# Reviewing a nanobody against an SMP domain-containing protein

A phenylalanine on one of the target's helices is the most distinctive residue of this site, which otherwise mixes aliphatic side chains with serines, threonines and a few histidines and charged residues. The target is an SMP domain-containing protein from Sordariomycetidae, and the binder is a 124-residue nanobody. Every gain, loss and tie described here is a computed estimate, and the structures too are modelled rather than measured.

Target sequence: MSTTEQQQLPSREELQQRAVEGHPITTDEVSKIAKTEAELTDGRGPIAGGVAATAQSLKAKQEHFIEVASEVSHKPVNEVTREDAAAVESAEARLLGHRPPKGSTAATIQSIADKNERLMSETKEES

Starting nanobody: QVQLQQSGGGLVQAGGSLRLSCAASGRILFLYDMGWFRQAPGKEREFVGGIRGGFNSPTYADSVRGRFTISRDDAKATVYLQMNSLKPEDTAVYYCATGRLSRDIEKEEEYDIWGQGTQVTVSS

Backbone model:
């Protein structure tokens, strides 16, 4: 009969929620999870598809999304492109595990890019 | 040029509430980290809470969790700090700050633009 409830691992759902909410998953935290998981598996170390592997994957996805979004944030607003929006959408979808919804970072950047595109191509006020 | 203009603050009795405002000009707040820091006399400046750019869920220091609430109004380019159940220990100059997206919003070196500071004094 197991009594290992004192050793606590976050659930994969908790980790997913933290990552999509923007709370960092740190290298130290991943290491602590891996150590705890190894202790629960009698020292065999991290397992494929386990909590440590999930944490590491989510950390990488969150960091990639932040990197892509940060590149857009360095641009003047009027220079944001549809290509920028597509890159952010891809990174955000990977982090979320589904298509970014209305109100997401990707949707916000898409709206900015669409306005910029309309302004650059607009000649109708003279015609 | 981005500038942060703080407002609110003042003197309040313990148990009271205050709301601080931080208005940003020239920045898309949704794409930038926004943080609140405070500095009590004789102490180092410390993180109070913040919202990472591209996300909507604030992070709080343990000392204020459950009492302080951060919100962001992107249309007004303004971030708010609602402070409830104030304690004398909350007395400090409060600063808002903004910076590029980072991996650690609690670190003040990640912020490149700072507000002027707002005094909050909580009397016992």

Numbering runs sequentially along each chain and follows no antibody scheme. At the start, the binder's CDR1 lies against target Ser73, Val77 and the stretch from Ser104 to Ile109. CDR2 meets target Val20 to His23, Phe65 and Thr105, while CDR3 reaches Glu63, Ala69, Ser70 and His74. Each trial modifies the best design so far, called the parent, and is judged against it.

## Trial 1: Leu101Ile

Leu101Ile, in CDR3, is superior to the starting design by the score and is carried forward. Leucine rests against target Ala69 and Ser70. Isoleucine keeps both, adds Ser73 and forms backbone hydrogen bonds to the two serines, although binder Arg103 stops packing against target Glu63. Moving the branch closer to the main chain may let the loop settle nearer the helix's hydroxyl groups.

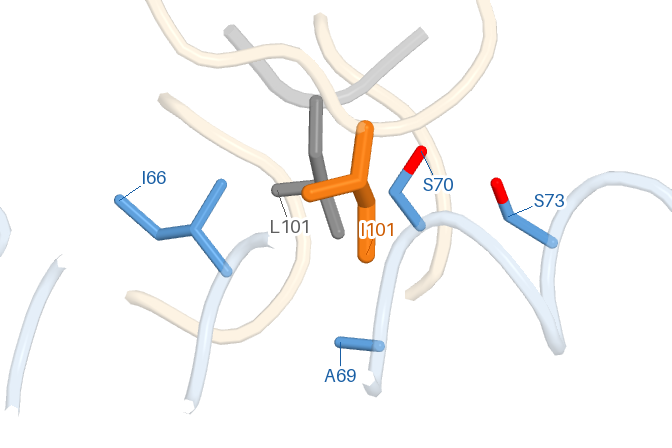
Leu101Ile is shown with the old side chain in gray, the new one in orange, and target Ile66, Ala69, Ser70 and Ser73 in blue. Dashes in these pictures mark polar contacts in a single prediction; the text follows the consensus of the predictions, so the two can differ.

## Trial 2: Ile101Tyr

Ile101Tyr gives a design that is inferior by the score, so isoleucine stays. The tyrosine lies against target Ile66 and Ala69 but gives up the packing and backbone hydrogen bonds at Ser70 and Ser73. The ring is probably too long to sit where isoleucine does.

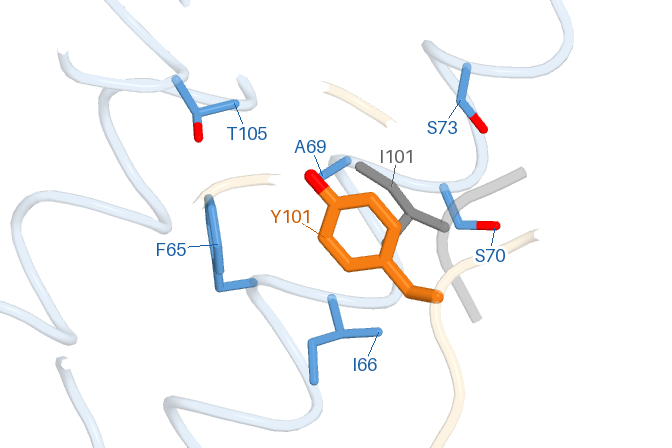
Ile101Tyr appears with target Phe65, Ile66, Ala69, Ser70, Ser73 and Thr105.

## Trial 3: Gly54His

With Gly54His in CDR2, the design is far inferior by the score and is dropped. The parent's glycine hydrogen-bonds through its backbone to target Thr105. The histidine variant cannot be placed reliably on the target, so its contacts are unknown. An imidazole may crowd this spot, or the loop may need a backbone shape that glycine adopts most easily.

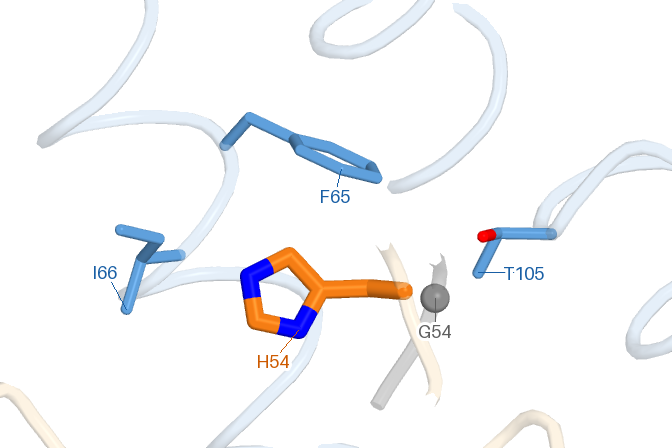
Gly54His is drawn with target Phe65, Ile66 and Thr105.

## Trial 4: Phe55Trp

The CDR2 substitution Phe55Trp is inferior to the parent by the score and is not kept. Phenylalanine spans two parts of the target, touching Val20, Glu21 and Gly22 in one and Phe65 and Ile66 in the other. Tryptophan retains all of these and adds a hydrogen bond to the Val20 backbone. The contacts do not explain the loss, though the larger ring may fit less comfortably.

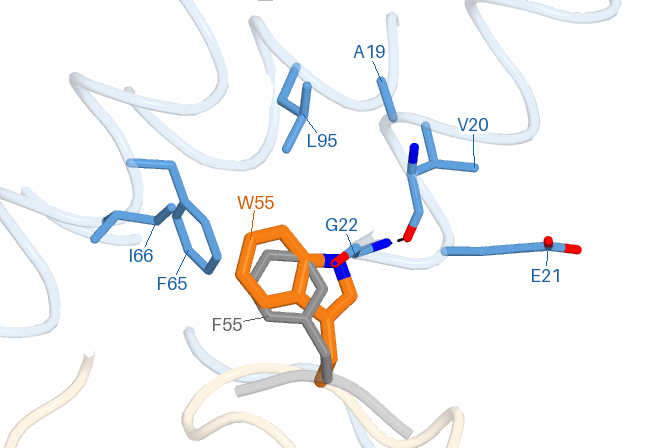
Phe55Trp is shown among target Ala19 to Gly22, Phe65, Ile66 and Leu95.

## Trial 5: Ile101Pro

By the score, Ile101Pro is superior, and it becomes the parent. Of isoleucine's contacts, proline keeps only the packing against target Ser70, and the backbone hydrogen bonds disappear. The gains come in CDR1: binder Phe30 trades target Ser104 for Ile109 and Ile112, and binder Leu31 reaches target Val72. Proline restricts the backbone, so it may hold CDR3 in a shape that seats CDR1 better on these hydrophobic residues.

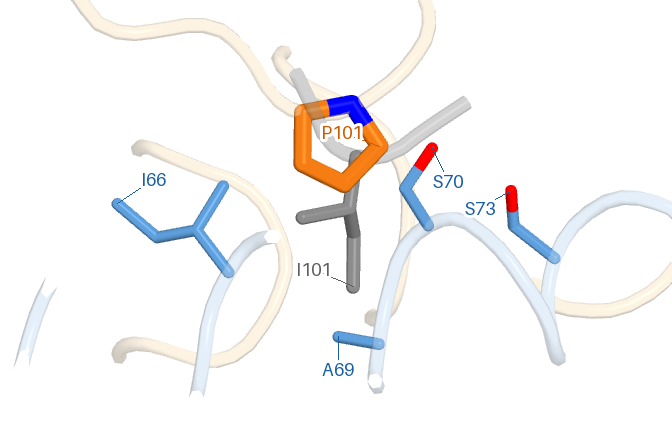
Ile101Pro appears beside target Ile66, Ala69, Ser70 and Ser73.

## Trial 6: Phe30Val

Phe30Val, in CDR1, proves superior by the score and is retained. Phenylalanine covers target Thr105, Thr108, Ile109 and Ile112, whereas valine touches just the two threonines. Packing is also lost between binder Arg52 and target Ile66, and between binder Arg103 and target Glu63. These losses do not account for an improvement. One possibility is that a compact side chain sits against this helix with less strain than a ring.

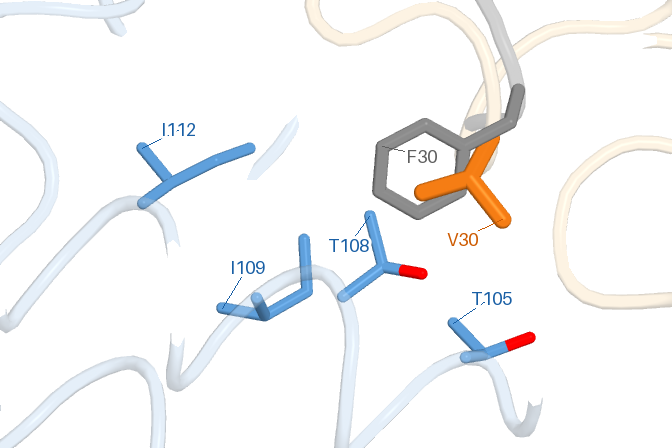
Phe30Val is drawn against target Thr105, Thr108, Ile109 and Ile112.

## Trial 7: Gly54Leu and Ser57Lys

Made together in CDR2, Gly54Leu and Ser57Lys are inferior by the score, and neither is kept. Leucine preserves the backbone hydrogen bond to target Thr105 and adds contact with Phe65, Ile66 and Ala69. Lysine lies against target Glu21, as serine does, and also forms a salt bridge with it. Elsewhere, binder Ile28 gains target Ile112, while binder Phe55 loses target Leu95. Bulk at position 54 may displace the neighbouring ring, but the two substitutions cannot be judged separately.

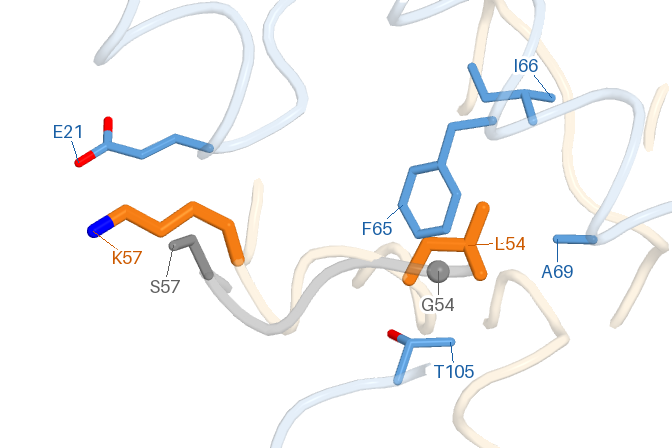
Gly54Leu and Ser57Lys are shown with target Glu21, Phe65, Ile66, Ala69 and Thr105.

## Trial 8: Val30Ala

Val30Ala leaves the design about level with the parent by the score, and valine remains. Alanine still touches target Thr108 but no longer reaches Thr105. Since removing two methyl groups changes so little, being small may matter more at this CDR1 position than the particular contacts valine makes.

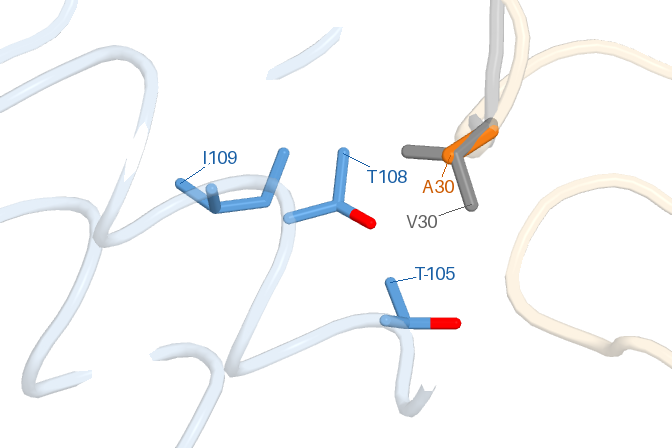
Val30Ala appears with target Thr105, Thr108 and Ile109.

## Trial 9: Ser57Ala

The score is essentially unchanged by Ser57Ala, so the parent keeps serine. Either side chain rests against target Glu21. The serine hydroxyl therefore seems to contribute little at this point in CDR2.

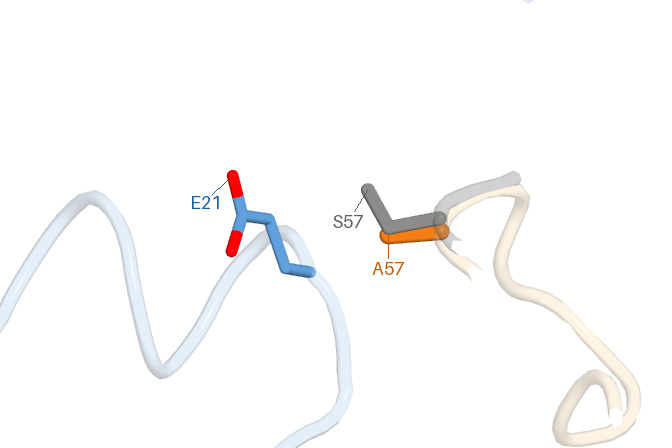
Ser57Ala is drawn next to target Glu21.

## Trial 10: Arg27Asp

Arg27Asp, a charge reversal in CDR1, is inferior by the score and is discarded. Both residues only graze target Val77, and the one gain elsewhere is renewed packing of binder Arg103 against target Glu63. Direct contacts leave the result unexplained. Longer-range electrostatics or a change in the loop's preferred shape could be responsible.

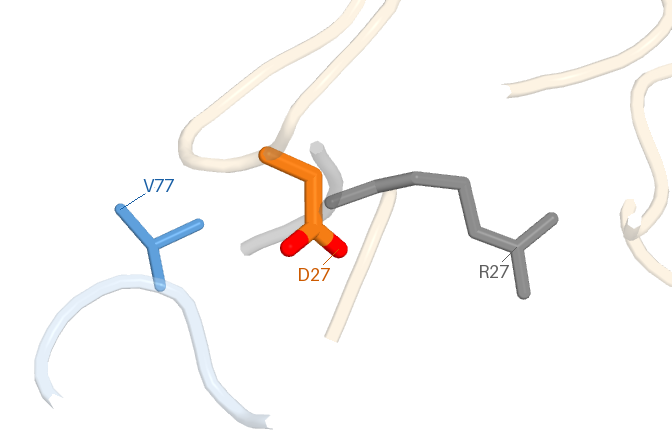
Arg27Asp is shown near target Val77.

## Trial 11: Tyr32Leu and Gly54Tyr

Combining Tyr32Leu in CDR1 with Gly54Tyr in CDR2 makes the design far inferior by the score, and the parent stands. Binder Tyr32 lies against target Ser73 and hydrogen-bonds to its backbone, whereas leucine has no polar group to offer and hardly reaches it. Tyrosine at position 54 meets target Gly22 and Phe65 but loses the backbone bond to Thr105.

Binder Phe55 also loses target Phe65 and Ile66, while binder Ser57 gains a hydrogen bond to the backbone of target Glu21. The new tyrosine plausibly competes with Phe55 for the same surface, although either substitution could contribute to the drop.

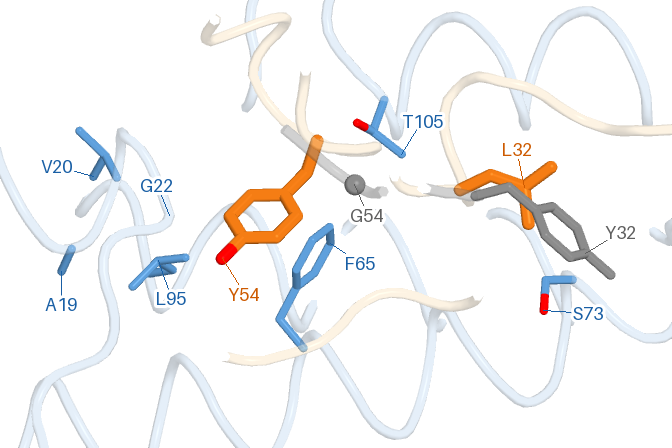
Tyr32Leu and Gly54Tyr appear with target residues including Gly22, Phe65, Ser73 and Thr105.

## Trial 12: Arg103Tyr

Arg103Tyr, in CDR3, roughly ties with the parent by the score and is not adopted. Arginine forms a salt bridge with target Glu63, while tyrosine finds no lasting partner. The ion pair appears dispensable, as surface salt bridges often are when water competes for both charges.

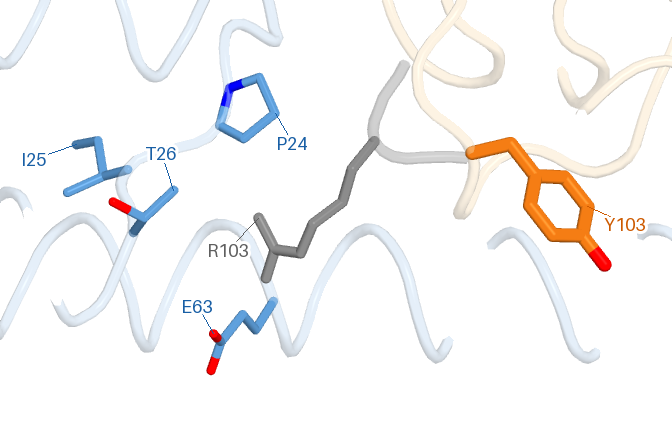
Arg103Tyr is drawn with target Pro24, Ile25, Thr26 and Glu63.

## Trial 13: Tyr32Gln

Tyr32Gln is superior by the score and joins the parent. Glutamine maintains the hydrogen bond to the backbone of target Ser73 without the ring's packing. Nearby, binder Gly26 forms a main-chain hydrogen bond with the backbone of target Val77, and binder Ile28 reaches target Lys75. Binder Arg52 also picks up target Pro24. A slimmer, flexible donor may let CDR1 approach more closely while serving the same polar role.

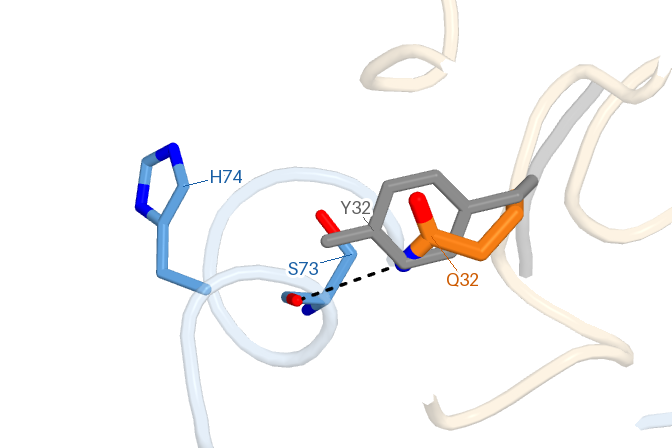
Tyr32Gln is shown beside target Ser73 and His74.

## Trial 14: Gly54Val

The Gly54Val variant is far inferior by the score, so glycine stays. Valine retains the backbone bond to target Thr105 and adds contact with Phe65. In CDR1, however, Gly26 loses its bond to target Val77, and Ile28 comes away from target Val72 and Lys75. This suggests that even a modest side chain at position 54 acts as a wedge, shifting the binder enough to loosen another loop.

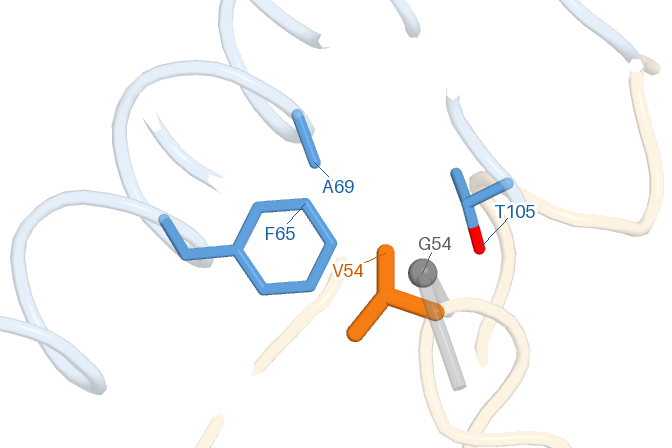
Gly54Val appears with target Phe65, Ala69 and Thr105.

## Trial 15: Arg100Trp and Ser102Gly

The CDR3 pair Arg100Trp and Ser102Gly is superior by the score, and both are carried forward. Arginine touches and hydrogen-bonds to target His74, while tryptophan gives up that bond and lies across both Ser73 and His74. Serine at position 102 has no stable contact, and glycine only brushes target Ile66. Binder Pro101 now reaches target Ser73 as well.

CDR1 gives some ground: Gly26 and Gln32 lose their hydrogen bonds to target Val77 and Ser73, respectively, and Ile28 leaves target Lys75. The broad indole surface may outweigh these losses, and glycine may help the loop turn after proline, but neither substitution is tested alone.

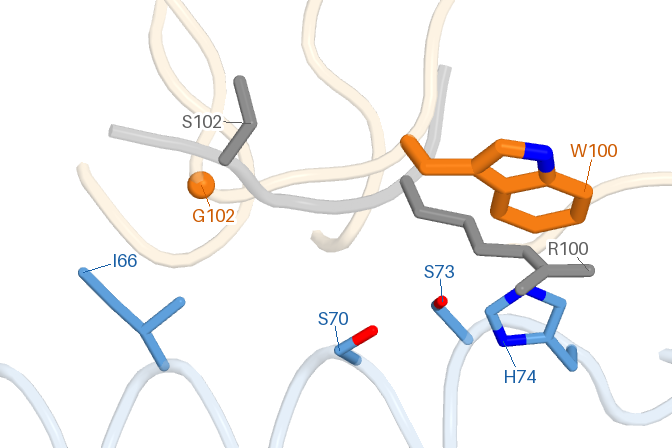
Arg100Trp and Ser102Gly are drawn with target Ile66, Ser70, Ser73 and His74.

## Trial 16: Ser57Ala

On the current parent, Ser57Ala is neither clearly superior nor inferior by the score, and serine is retained. Contact with target Glu21 persists with either residue. The agreement with trial 9 strengthens the inference that the hydroxyl is optional.

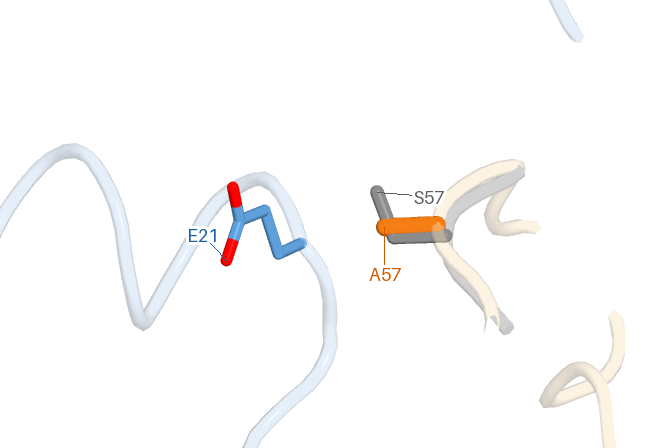
Ser57Ala is shown with target Glu21.

## Trial 17: Phe55Trp

Repeated in this background, Phe55Trp is inferior by the score, leaving phenylalanine in place. Both rings contact target Glu21, Gly22, Phe65, Ile66 and Leu95. Tryptophan exchanges packing against target Val20 for a hydrogen bond to its backbone, and binder Arg52 loses its packing against target Gly22. In both trials of this substitution the extra bond brings no net benefit, which suggests that the space suits the smaller ring.

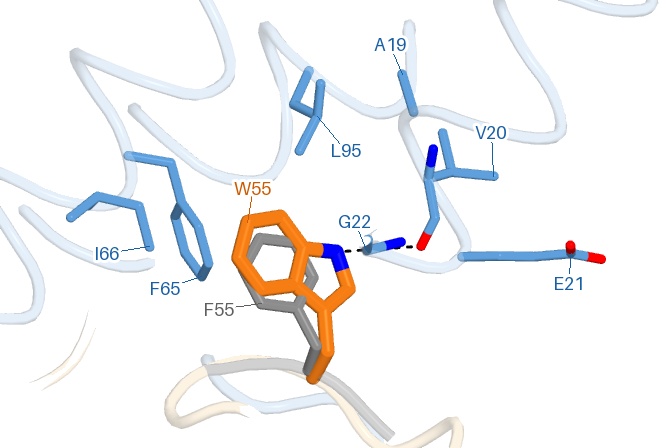
Phe55Trp appears amid target Ala19 to Gly22, Phe65, Ile66 and Leu95.

## Trial 18: Thr59Ser

Thr59Ser, in CDR2, is about even with the parent by the score and is not taken up. Threonine and serine each make only glancing contact with target His23, so the removed methyl group probably has little to do at the interface.

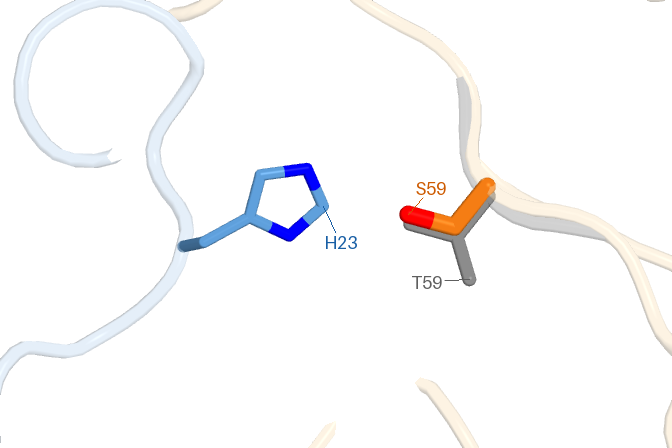
Thr59Ser is drawn near target His23.

## The final design: Phe30Val, Tyr32Gln, Arg100Trp, Leu101Pro and Ser102Gly

The best design overall is the one from trial 15. It is far superior to the starting nanobody by the score, and its interface is predicted with confidence.

Final nanobody: QVQLQQSGGGLVQAGGSLRLSCAASGRILVLQDMGWFRQAPGKEREFVGGIRGGFNSPTYADSVRGRFTISRDDAKATVYLQMNSLKPEDTAVYYCATGWPGRDIEKEEEYDIWGQGTQVTVSS

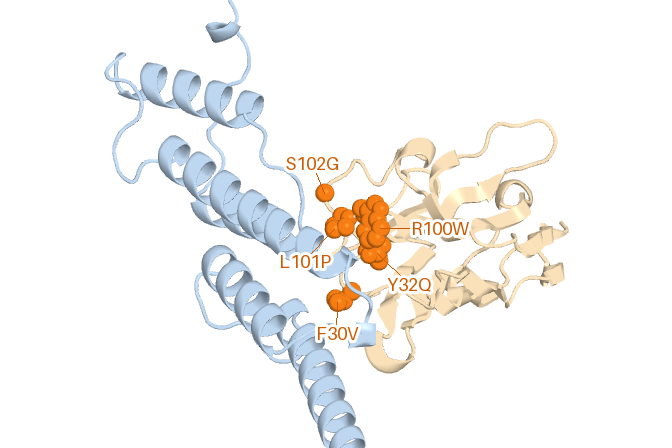
The whole final complex is shown with the target in pale blue, the binder in pale orange and the side chains that differ from the start as orange spheres.

## What this target wants from a binder

The predictions favor a CDR2 with glycine at position 54 and phenylalanine at 55. Gly54 bonds through its backbone to target Thr105, and Phe55 bridges target Val20 to Gly22 and the hydrophobic group of Phe65, Ile66 and Leu95. Binder Arg52, which is never varied, adds hydrogen bonds to target Gly22 and His23.

In CDR1, they favor a small side chain at position 30, valine or alanine, facing target Thr108. Glutamine is preferred to tyrosine at 32, although its hydrogen bond is absent from the final model. Binder Ile28 and Leu31, also unvaried, together cover a largely aliphatic surface that includes target Ala69, Val72, Val77, Val80 and Ile109.

In CDR3, they favor proline at 101 against target Ser70 and Ser73, with Trp100 over Ser73 and His74 and Gly102 accompanying it. Positions 57, 59 and 103 tolerate the single substitutions tried.

The changes to avoid are a side chain at 54, tryptophan at 55, tyrosine at 101 and aspartate at 27. Several inferior variants add hydrogen bonds or a salt bridge, so predicted binding here seems to depend more on side chains sized to let all three loops sit down together than on extra polar contacts.